An arginine extends from a strand of the target, near a loop bearing a pair of alanines, at the site where a 118-residue nanobody is modelled to sit. The target is a putative methylmalonyl-CoA epimerase from the Terrabacteria group, possibly a single domain of it. All structures and effects described here are computed, and none has been confirmed by experiment.

Target sequence: MFDAQRVVQIGVVVKNLDEAMQYYAENFGMGPFALMDSDVAAANYYGQRRPQHNRIALCRLGPVVFELIECLSGDCVHADYLKEHGEGVDHICFQVDNLEEEIKAFEARGFRYIEGDEREGFAYIDGDKVGGMKIEMVDYDMMAFYEKLLEEQNEGKE

Starting nanobody sequence: QVKLEESGGGLVQAGGSLRLSCAASGSTSFILRMGWFRQAPGKEREFVADIDLFSGDTYYADSVKGRFTIYRDNYKNTVYLQMNSLKPEDTAVYYCNAYDFLRRTDYWGQGTQVTVSS

Computed backbone of the complex, before any changes:
């Protein structure tokens, strides 16, 4: 069952990732940022295979992960948000125990599963776009993922 | 860590058929999907078809729907692309692609030339 108390991430789409990281670090002391370059040749986007190339930066923000996303090319829901709204809060992410079951439950209530990969453990759903935000669900520990990514980055690897 | 070996390309007249195959070896436990992209001279590489190795679901570019069929062998290490009713605009280098969902990495074959003459 979906539990709104299991919030794990706030996601923000930006036009320039390096400038956004610098802004948040310099003005609010946010960081350290773990970086990810997501370049997928055939990602799932509204039930079709589309290329997606995004740069992503993650940092701790209290009990949740703060995610900054820059869309470089291809088709993704974050690029759609940017086109429609400009920069802003793209989504809030919740941890779930069974991603497939939660997707089906939301679809039965009229939500649309618009982007995701159940094997990779994430899904975006969208209903009436109240407040302009999407809901993301993940089936893994988001803070542990951030910590592992940061650790690998600090060891001089990517 | 994943090696893709393609075969089956060649020269064929319009209206003809070819079957491409791609065998995966190495660290294949986390390959989620396998399929093909193609690239014609001076153009960007484009998606053709793939198959999810866990569910068996297939996906096709609109330009090949109804003409191409992707399927896998019983052991899921080899996928085939049956290309029927070939057109000159299908002429391209066809690249096998495999996506590893654990490493979030695409692997590519060497490419095989398909040439469709009018």
């Amino acid at each position: 069952m979906f539990d709104a108390q299991r919030v794990v991430q706030i996601g923000v789409v930006v036009k320039n990732l390096d400038e956004a990281m610098q802004y948040y670090a310099e003005n609010f002391g946010m960081g350290p940022f773990a970086l990810m370059d997501s370049d997928v040749a055939a990602a799932n986007y509204y039930g079709q295979r589309r290329p997606q190339h995004n740069r992503i930066a993650l940092c701790r923000l209290g009990p949740v992960v703060f995610e900054l996303i820059e869309c470089l090319s291809g088709d993704c829901v974050h690029a759609d948000y940017l086109k429609e709204h400009g920069e802003g809060v793209d989504h809030i992410c919740f941890q779930v125990d069974n991603l497939e079951e939660e997707i089906k439950a939301f679809e039965a209530r009229g939500f649309r599963y618009i982007e995701g990969d159940e094997r990779e453990g994430f899904a975006y759903i969208d209903g009436d776009k109240v407040g302009g935000m999407k809901i993301e669900m993940v089936d893994y520990d988001m803070m542990a993922f951030y910590e592992k990514l940061l650790e690998e980055q600090n060891e001089g690897k990517e | 860590q994943v090696k893709l070996e393609e075969s089956g390309g060649g020269l064929v007249q319009a209206g003809g058929s070819l079957r491409l195959s791609c065998a995966a070896s190495g660290s294949t436990s986390f390959i989620l999907r396998m399929g093909w992209f193609r690239q014609a001279p001076g153009k960007e590489r484009e998606f053709v078809a793939d198959i999810d190795l866990f569910s068996g679901d297939t996906y096709y570019a609109d330009s090949v729907k109804g003409r191409f069929t992707i399927y896998r062998d019983n052991y899921k290490n080899t996928v085939y692309l049956q290309m029927n009713s070939l057109k000159p605009e299908d002429t391209a280098v066809y690249y096998c692609n495999a996506y590893d969902f654990l490493r979030r990495t695409d692997y590519w074959g060497q490419g095989t030339q398909v040439t469709v003459s009018s």

Residues are numbered sequentially along each chain, without an antibody numbering scheme. Every change is in the binder, and each mutant is built on and compared with the best design so far.

The first mutant changes aspartate 52 to tyrosine in CDR2 and arginine 103 to lysine in CDR3. Neither original residue makes lasting contact with the target. Applied to this binder, the pair is predicted to be beneficial for binding, and both changes are carried forward. Tyr52 hydrogen-bonds to the target's Arg49 and Asp117 and lies against Asp117 and Arg119, while Lys103 remains uninvolved. The binder's Asp57 also gains a salt bridge to Arg119, and its Leu32 loses contact with that residue. The tyrosine is the likelier source of the gain, since its ring and hydroxyl can reach charged groups that the short aspartate does not.

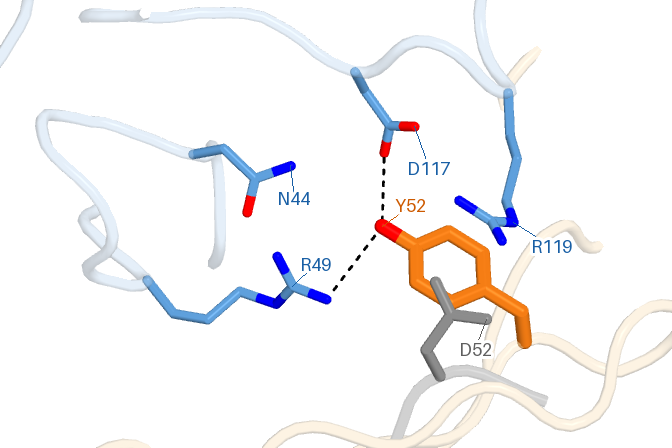
Aspartate 52 to tyrosine, with the old side chain in gray, the new one in orange, and the target's Asn44, Arg49, Asp117 and Arg119 in blue. Only one of the repeated predictions is pictured each time, with dashes for its possible hydrogen bonds; only those that persist from model to model count as bonds in the text.

The next mutant changes arginine 33 to glutamate in CDR1 and aspartate 57 to tyrosine in CDR2. Arg33 hydrogen-bonds to the backbone of the target's Ala42 and sits near the like-charged Arg49, while Asp57 forms the salt bridge to Arg119. The predicted interaction with the target suffers greatly, and no reliable binding arrangement emerges. Glutamate might seem a better neighbor for Arg49, but it cannot donate the hydrogen bond and brings negative charge toward the target's Asp117. Tyrosine also gives up the charge pairing at 57, so either change could be responsible.

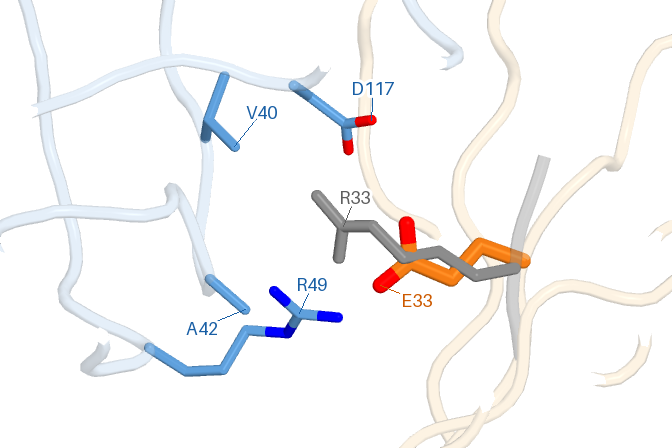
Arginine 33 to glutamate, laid onto the earlier design's pose, with the target's Val40, Ala42, Arg49 and Asp117.

Aspartate 57 to glycine is combined with tyrosine 99 to asparagine. Asp57 pairs with the target's Arg119, and Tyr99, in CDR3, rests against Val40 and Glu120 and hydrogen-bonds to the latter. On this prediction, the changes would make binding much weaker. The model cannot place the mutant with confidence. Glycine has no side chain to offer Arg119, and asparagine is probably too small to cover Val40 while reaching Glu120.

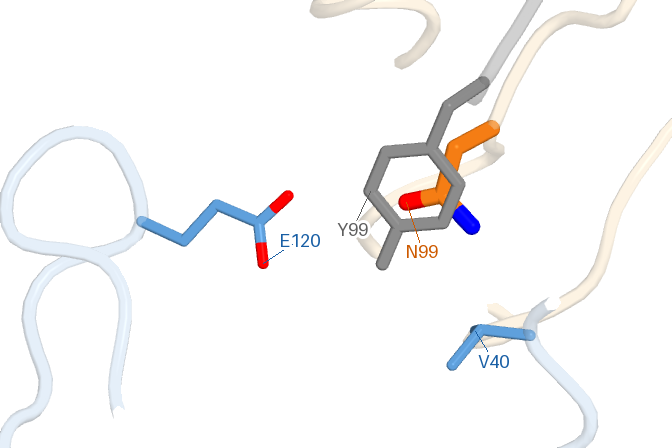
Tyrosine 99 to asparagine, with the target's Val40 and Glu120.

In CDR2, tyrosine 52 to asparagine accompanies serine 55 to threonine. Tyr52 links the target's Arg49, Asp117 and Arg119, and Ser55 hydrogen-bonds to Arg119. My guess from the prediction is that this pair weakens binding. Neither new residue holds a contact, and the salt bridges from Asp57 to Arg119 and from the binder's Arg104 to Glu120 disappear, although the binder's Leu32 and Phe54 settle against Arg119. Asparagine, like the original aspartate, appears too short to span this site.

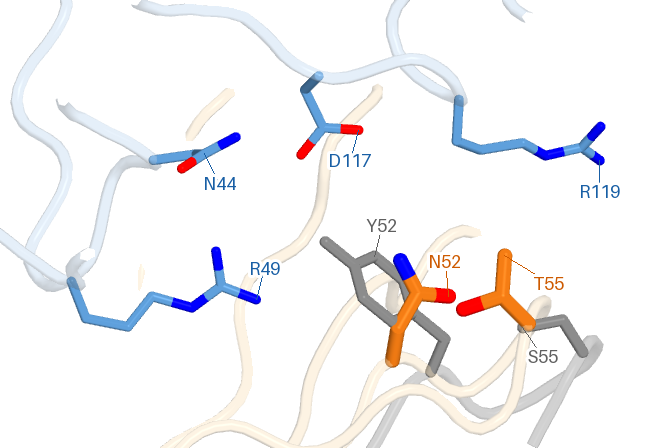
Tyrosine 52 to asparagine and serine 55 to threonine, with the target's Asn44, Arg49, Asp117 and Arg119.

Another mutant changes tyrosine 52 to phenylalanine and serine 55 to glycine, replacing the same hydrogen-bond partners of the target's Arg49, Asp117 and Arg119. These changes are predicted to be highly detrimental to binding, and the complex has no dependable geometry. Lost hydrogen bonds are an incomplete explanation, because the preceding mutant docks without them. A ring with no hydroxyl may fit poorly among charged groups, or glycine may loosen the loop.

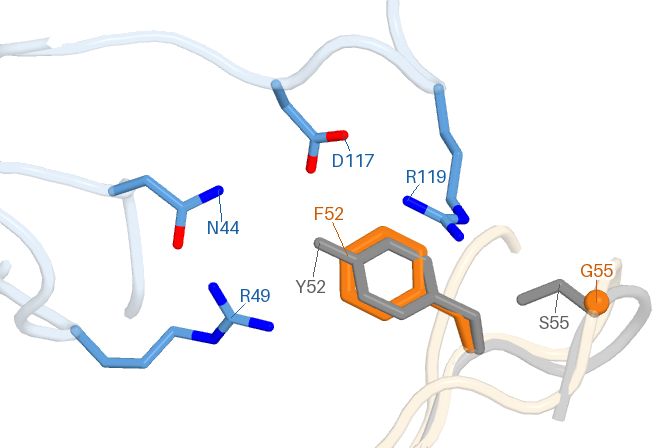
Tyrosine 52 to phenylalanine and serine 55 to glycine, laid onto the earlier design's pose, with the target's Asn44, Arg49, Asp117 and Arg119.

Aspartate 50 to tyrosine is paired with tyrosine 99 to isoleucine. Asp50, in CDR2, forms a salt bridge with the target's Arg49, and Tyr99 contacts Val40 and Glu120. The modelled interaction suffers severely, leaving the binder's placement uncertain. Isoleucine could suit Val40 but cannot hydrogen-bond to Glu120, and tyrosine at 50 puts a bulky neutral group where a small acid complemented Arg49. Both losses plausibly contribute.

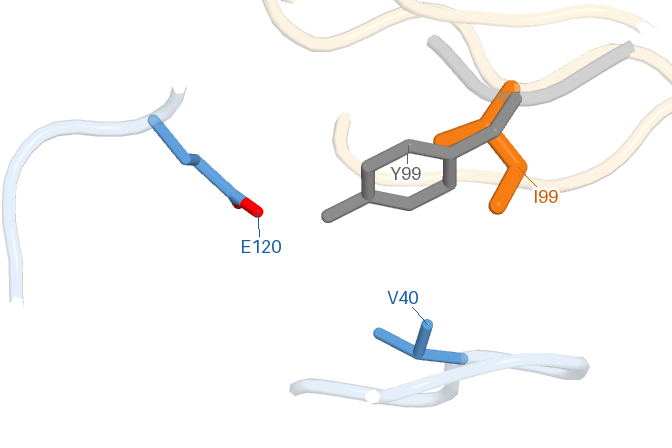
Tyrosine 99 to isoleucine, laid onto the earlier design's pose, with the target's Val40 and Glu120.

Serine 29 to aspartate in CDR1 comes with aspartate 106 to asparagine in CDR3. Ser29 has no persistent partner, whereas Asp106 touches the target's Ala41 and hydrogen-bonds to its backbone. On this prediction, the pair would make binding stronger, and both changes are kept. Asp29 stays out of the interface, while Asn106 retains the Ala41 contacts and adds a hydrogen bond to the backbone of Asp39. An amide can donate as well as accept hydrogen bonds, and it removes a negative charge near Asp39, which makes position 106 the more probable contributor.

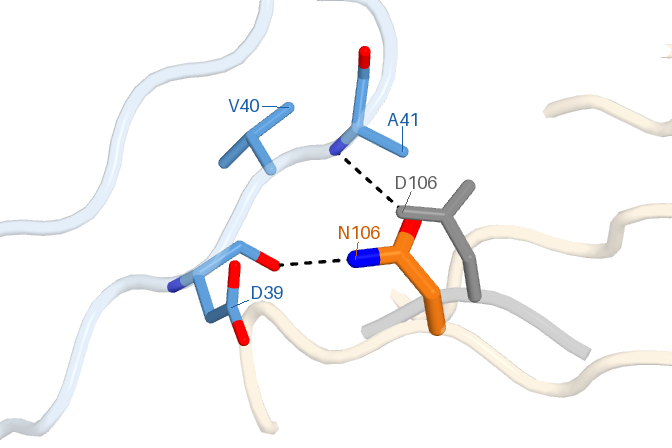
Aspartate 106 to asparagine, with the target's Asp39, Val40 and Ala41.

Within CDR3, leucine 102 to valine is joined by arginine 104 to lysine. Leu102 makes no regular contact. Arg104 lies along the target's Met36 and Ser38, shares a backbone-to-backbone hydrogen bond with Asp39 and forms a salt bridge with Glu120. My guess from the model is that these changes leave binding essentially unchanged, and they are not adopted. Lys104 reproduces the arginine's contacts, Val102 stays clear, and the binder's Asn106 additionally touches Val40. Either long, positively charged side chain seems to serve at 104.

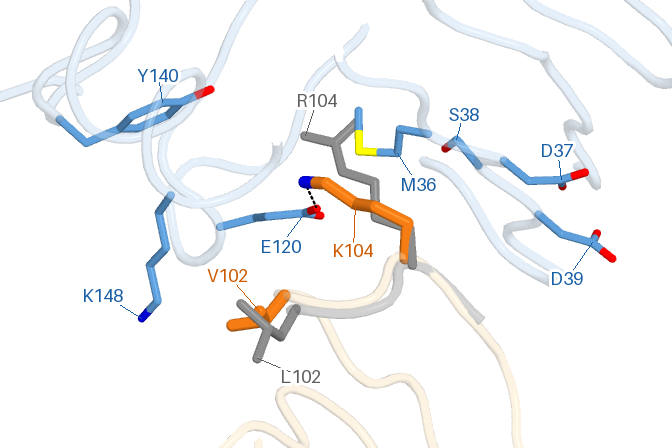
Arginine 104 to lysine and leucine 102 to valine, with target residues including Met36, Ser38, Asp39 and Glu120.

Aspartate 57 to arginine is tested with tyrosine 59 to valine. Asp57 pairs with the target's Arg119, while Tyr59, also in CDR2, lies against Arg49 and hydrogen-bonds to the backbone of Gly47. Applied to this binder, the changes are predicted to be strongly detrimental to binding. No credible docked structure results. The charge reversal probably repels Arg119, and valine lacks both the ring and the hydroxyl that Tyr59 uses.

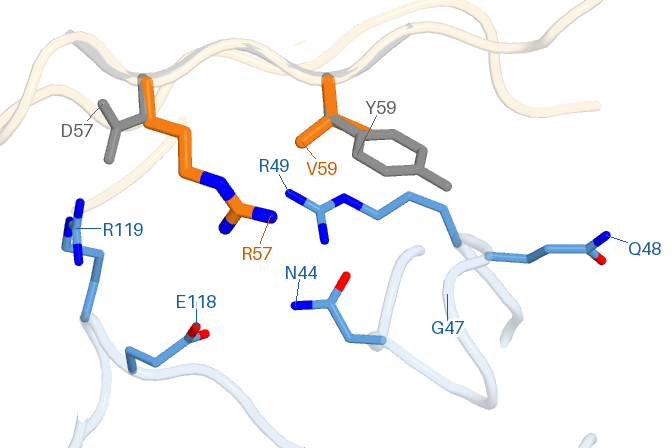
Tyrosine 59 to valine and aspartate 57 to arginine, laid onto the earlier design's pose, with target residues including Gly47, Arg49 and Arg119.

The next mutant changes arginine 104 to serine and threonine 105 to arginine. Arg104 engages the target's Met36, Ser38, Asp39 and Glu120, while Thr105 only grazes Asp39. The computed interaction with the target suffers. Ser104 keeps only the Ser38 contact, and Arg105 finds no stable partner. Moving the positive charge along by one residue apparently fails to replace it, consistent with a need for length and charge at 104 itself.

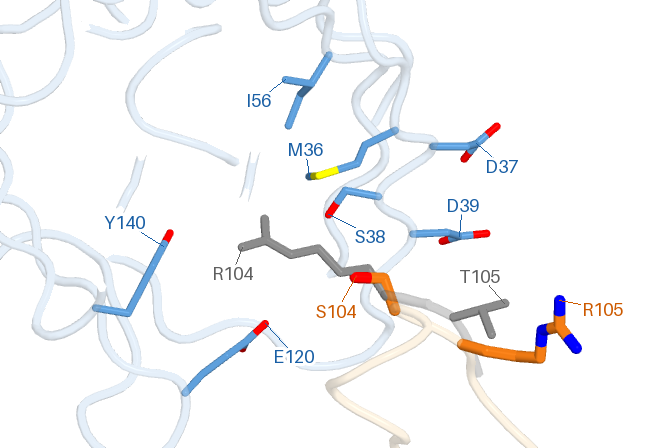
Arginine 104 to serine and threonine 105 to arginine, with target residues including Met36, Ser38, Asp39 and Glu120.

Aspartate 57 to asparagine is combined with tyrosine 99 to threonine, altering the partner of the target's Arg119 and the residue that covers Val40 and Glu120. On this prediction, binding would be far weaker, and the model settles on no trustworthy orientation. Asparagine keeps the shape of aspartate without its charge, and threonine keeps a hydroxyl without the reach of tyrosine. Either shortfall could matter, as neither position is changed alone.

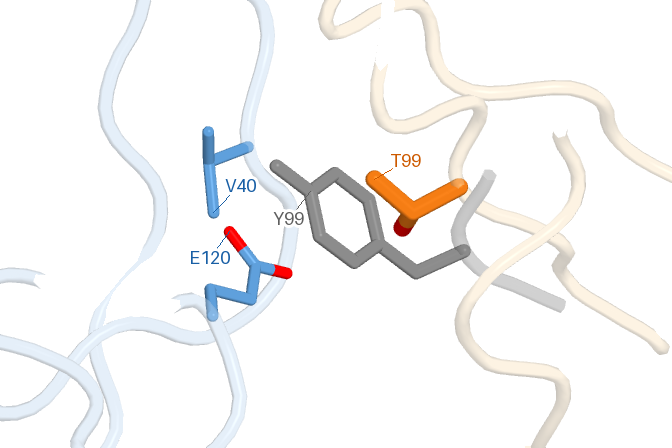
Tyrosine 99 to threonine, with the target's Val40 and Glu120.

Arginine 33 to tyrosine accompanies asparagine 106 to glycine. In the best design so far, Arg33 bonds to the backbone of the target's Ala42 and forms a salt bridge with Asp117 despite the nearby Arg49, and Asn106 bonds to the backbone of Asp39 and Ala41. My guess from the prediction is that this pair greatly weakens binding. Tyr33 merely brushes Val40, Ala42 and Arg49, and Gly106 has only marginal contact with Asp39. The likely cost is the loss of polar anchors on the target's exposed backbone, together with the Asp117 salt bridge.

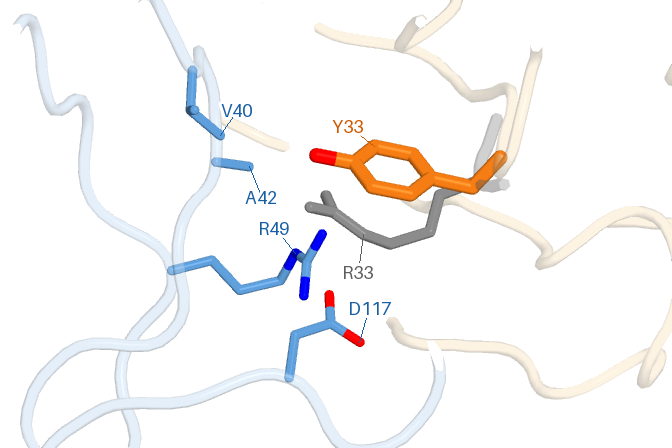
Arginine 33 to tyrosine, with the target's Val40, Ala42, Arg49 and Asp117.

In CDR3, phenylalanine 101 to proline is paired with threonine 105 to asparagine. Phe101 rests on the target's Glu120, and Thr105 lightly touches Asp39. The pair is predicted to be beneficial for binding, and both changes are carried forward. Pro101 and Asn105 make much the same contacts as their predecessors, and the binder's Ser55 no longer lies against Arg119, so the contacts do not explain the gain. Proline may stiffen the loop in a favorable shape, but that is conjecture.

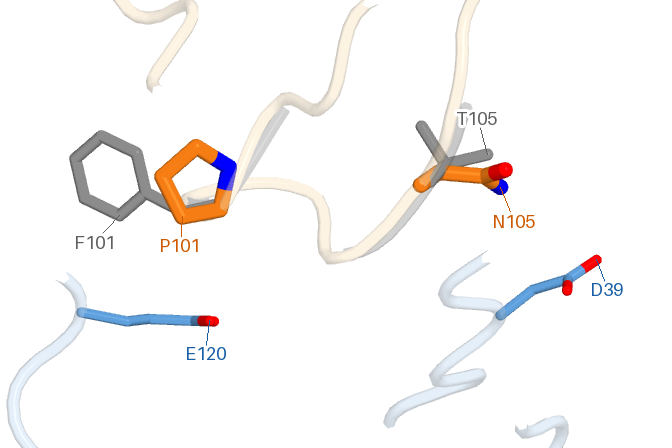
Phenylalanine 101 to proline and threonine 105 to asparagine, with the target's Asp39 and Glu120.

Aspartate 50 to phenylalanine comes with tyrosine 59 to phenylalanine. Both original residues meet the target's Arg49, Asp50 through a salt bridge and Tyr59 through packing. The predicted interaction suffers heavily, with no well-defined complex. Because position 59 keeps its ring, the lost charge and added bulk at 50 are the likelier cause, in line with the earlier tyrosine there. A role for the Tyr59 hydroxyl cannot be excluded.

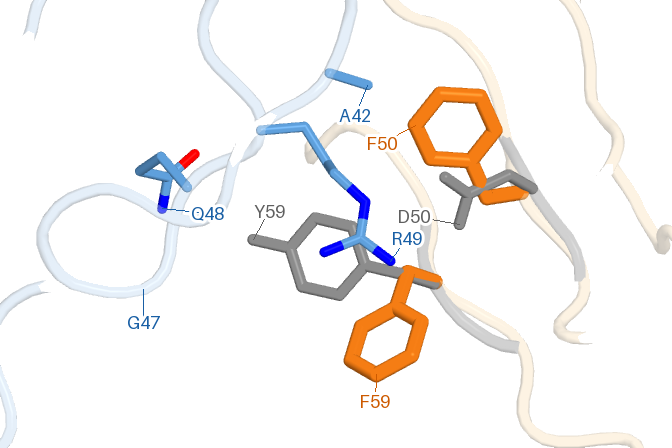
Tyrosine 59 to phenylalanine and aspartate 50 to phenylalanine, laid onto the earlier design's pose, with the target's Ala42, Gly47, Gln48 and Arg49.

Arginine 33 to valine is tested with arginine 104 to glutamine. Arg33 holds the target's Ala42 backbone and Asp117, and Arg104 spans Met36, Ser38, Asp39 and Glu120. On this prediction, the changes would make binding much weaker. Val33 only skims Arg49, and Gln104 retains just Ser38. Elsewhere in the binder, Phe37 loses Ala42 and Tyr99 no longer packs against Glu120, although Tyr52 gains packing against Arg49. Removing the positive partners of both Asp117 and Glu120 probably loosens the wider interface.

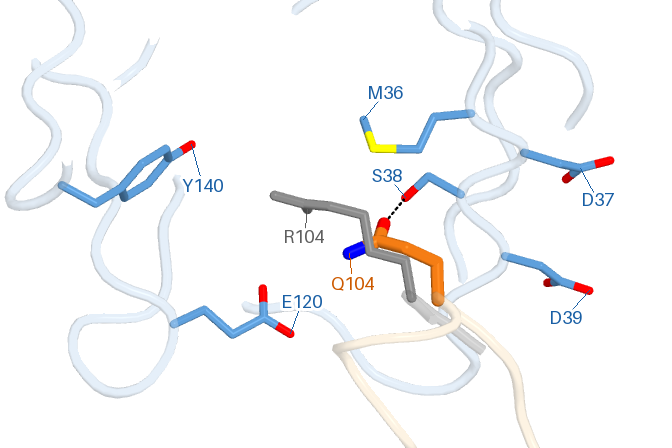
Arginine 104 to glutamine, with target residues including Met36, Ser38, Asp39 and Glu120.

The best design overall carries serine 29 to aspartate, aspartate 52 to tyrosine, phenylalanine 101 to proline, arginine 103 to lysine, threonine 105 to asparagine and aspartate 106 to asparagine. It is predicted to bind far better than the starting nanobody, with a confidently modelled interface.

Final sequence: QVKLEESGGGLVQAGGSLRLSCAASGSTDFILRMGWFRQAPGKEREFVADIYLFSGDTYYADSVKGRFTIYRDNYKNTVYLQMNSLKPEDTAVYYCNAYDPLKRNNYWGQGTQVTVSS

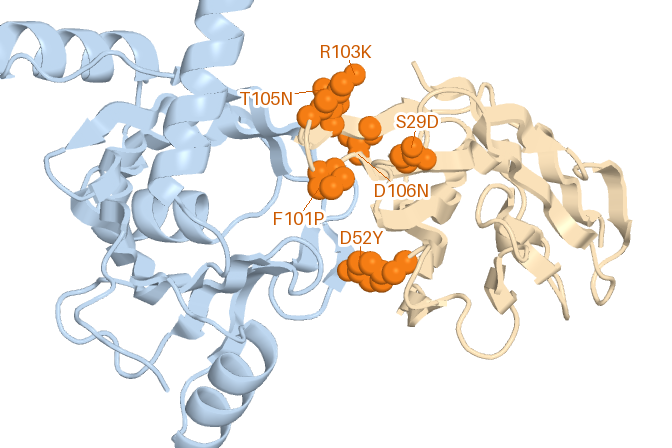
The whole final complex, with the target in pale blue, the binder in pale orange, and side chains that differ from the start as orange spheres.

The predictions favor a binder that answers each of this site's charges, although the changes come in pairs and individual roles remain inferred. Small acids at binder positions 50 and 57 meet the target's Arg49 and Arg119. Arginine at 33 reaches Asp117 and the Ala42 backbone, and arginine or lysine at 104 reaches Glu120. Tyrosines suit 52, among Arg49, Asp117 and Arg119; 59, against Arg49; and 99, across Val40 and Glu120. Asparagine at 106 suits the backbone of Asp39 and Ala41, and proline at 101 is favored in company with asparagine at 105. The framework residues Phe37, Phe47 and Trp108 cover the target's Ala41 and Ala42 but are never varied. The predictions argue against neutralizing or reversing the paired charges, placing a ring at 50, and shortening the tyrosines or removing their hydroxyls.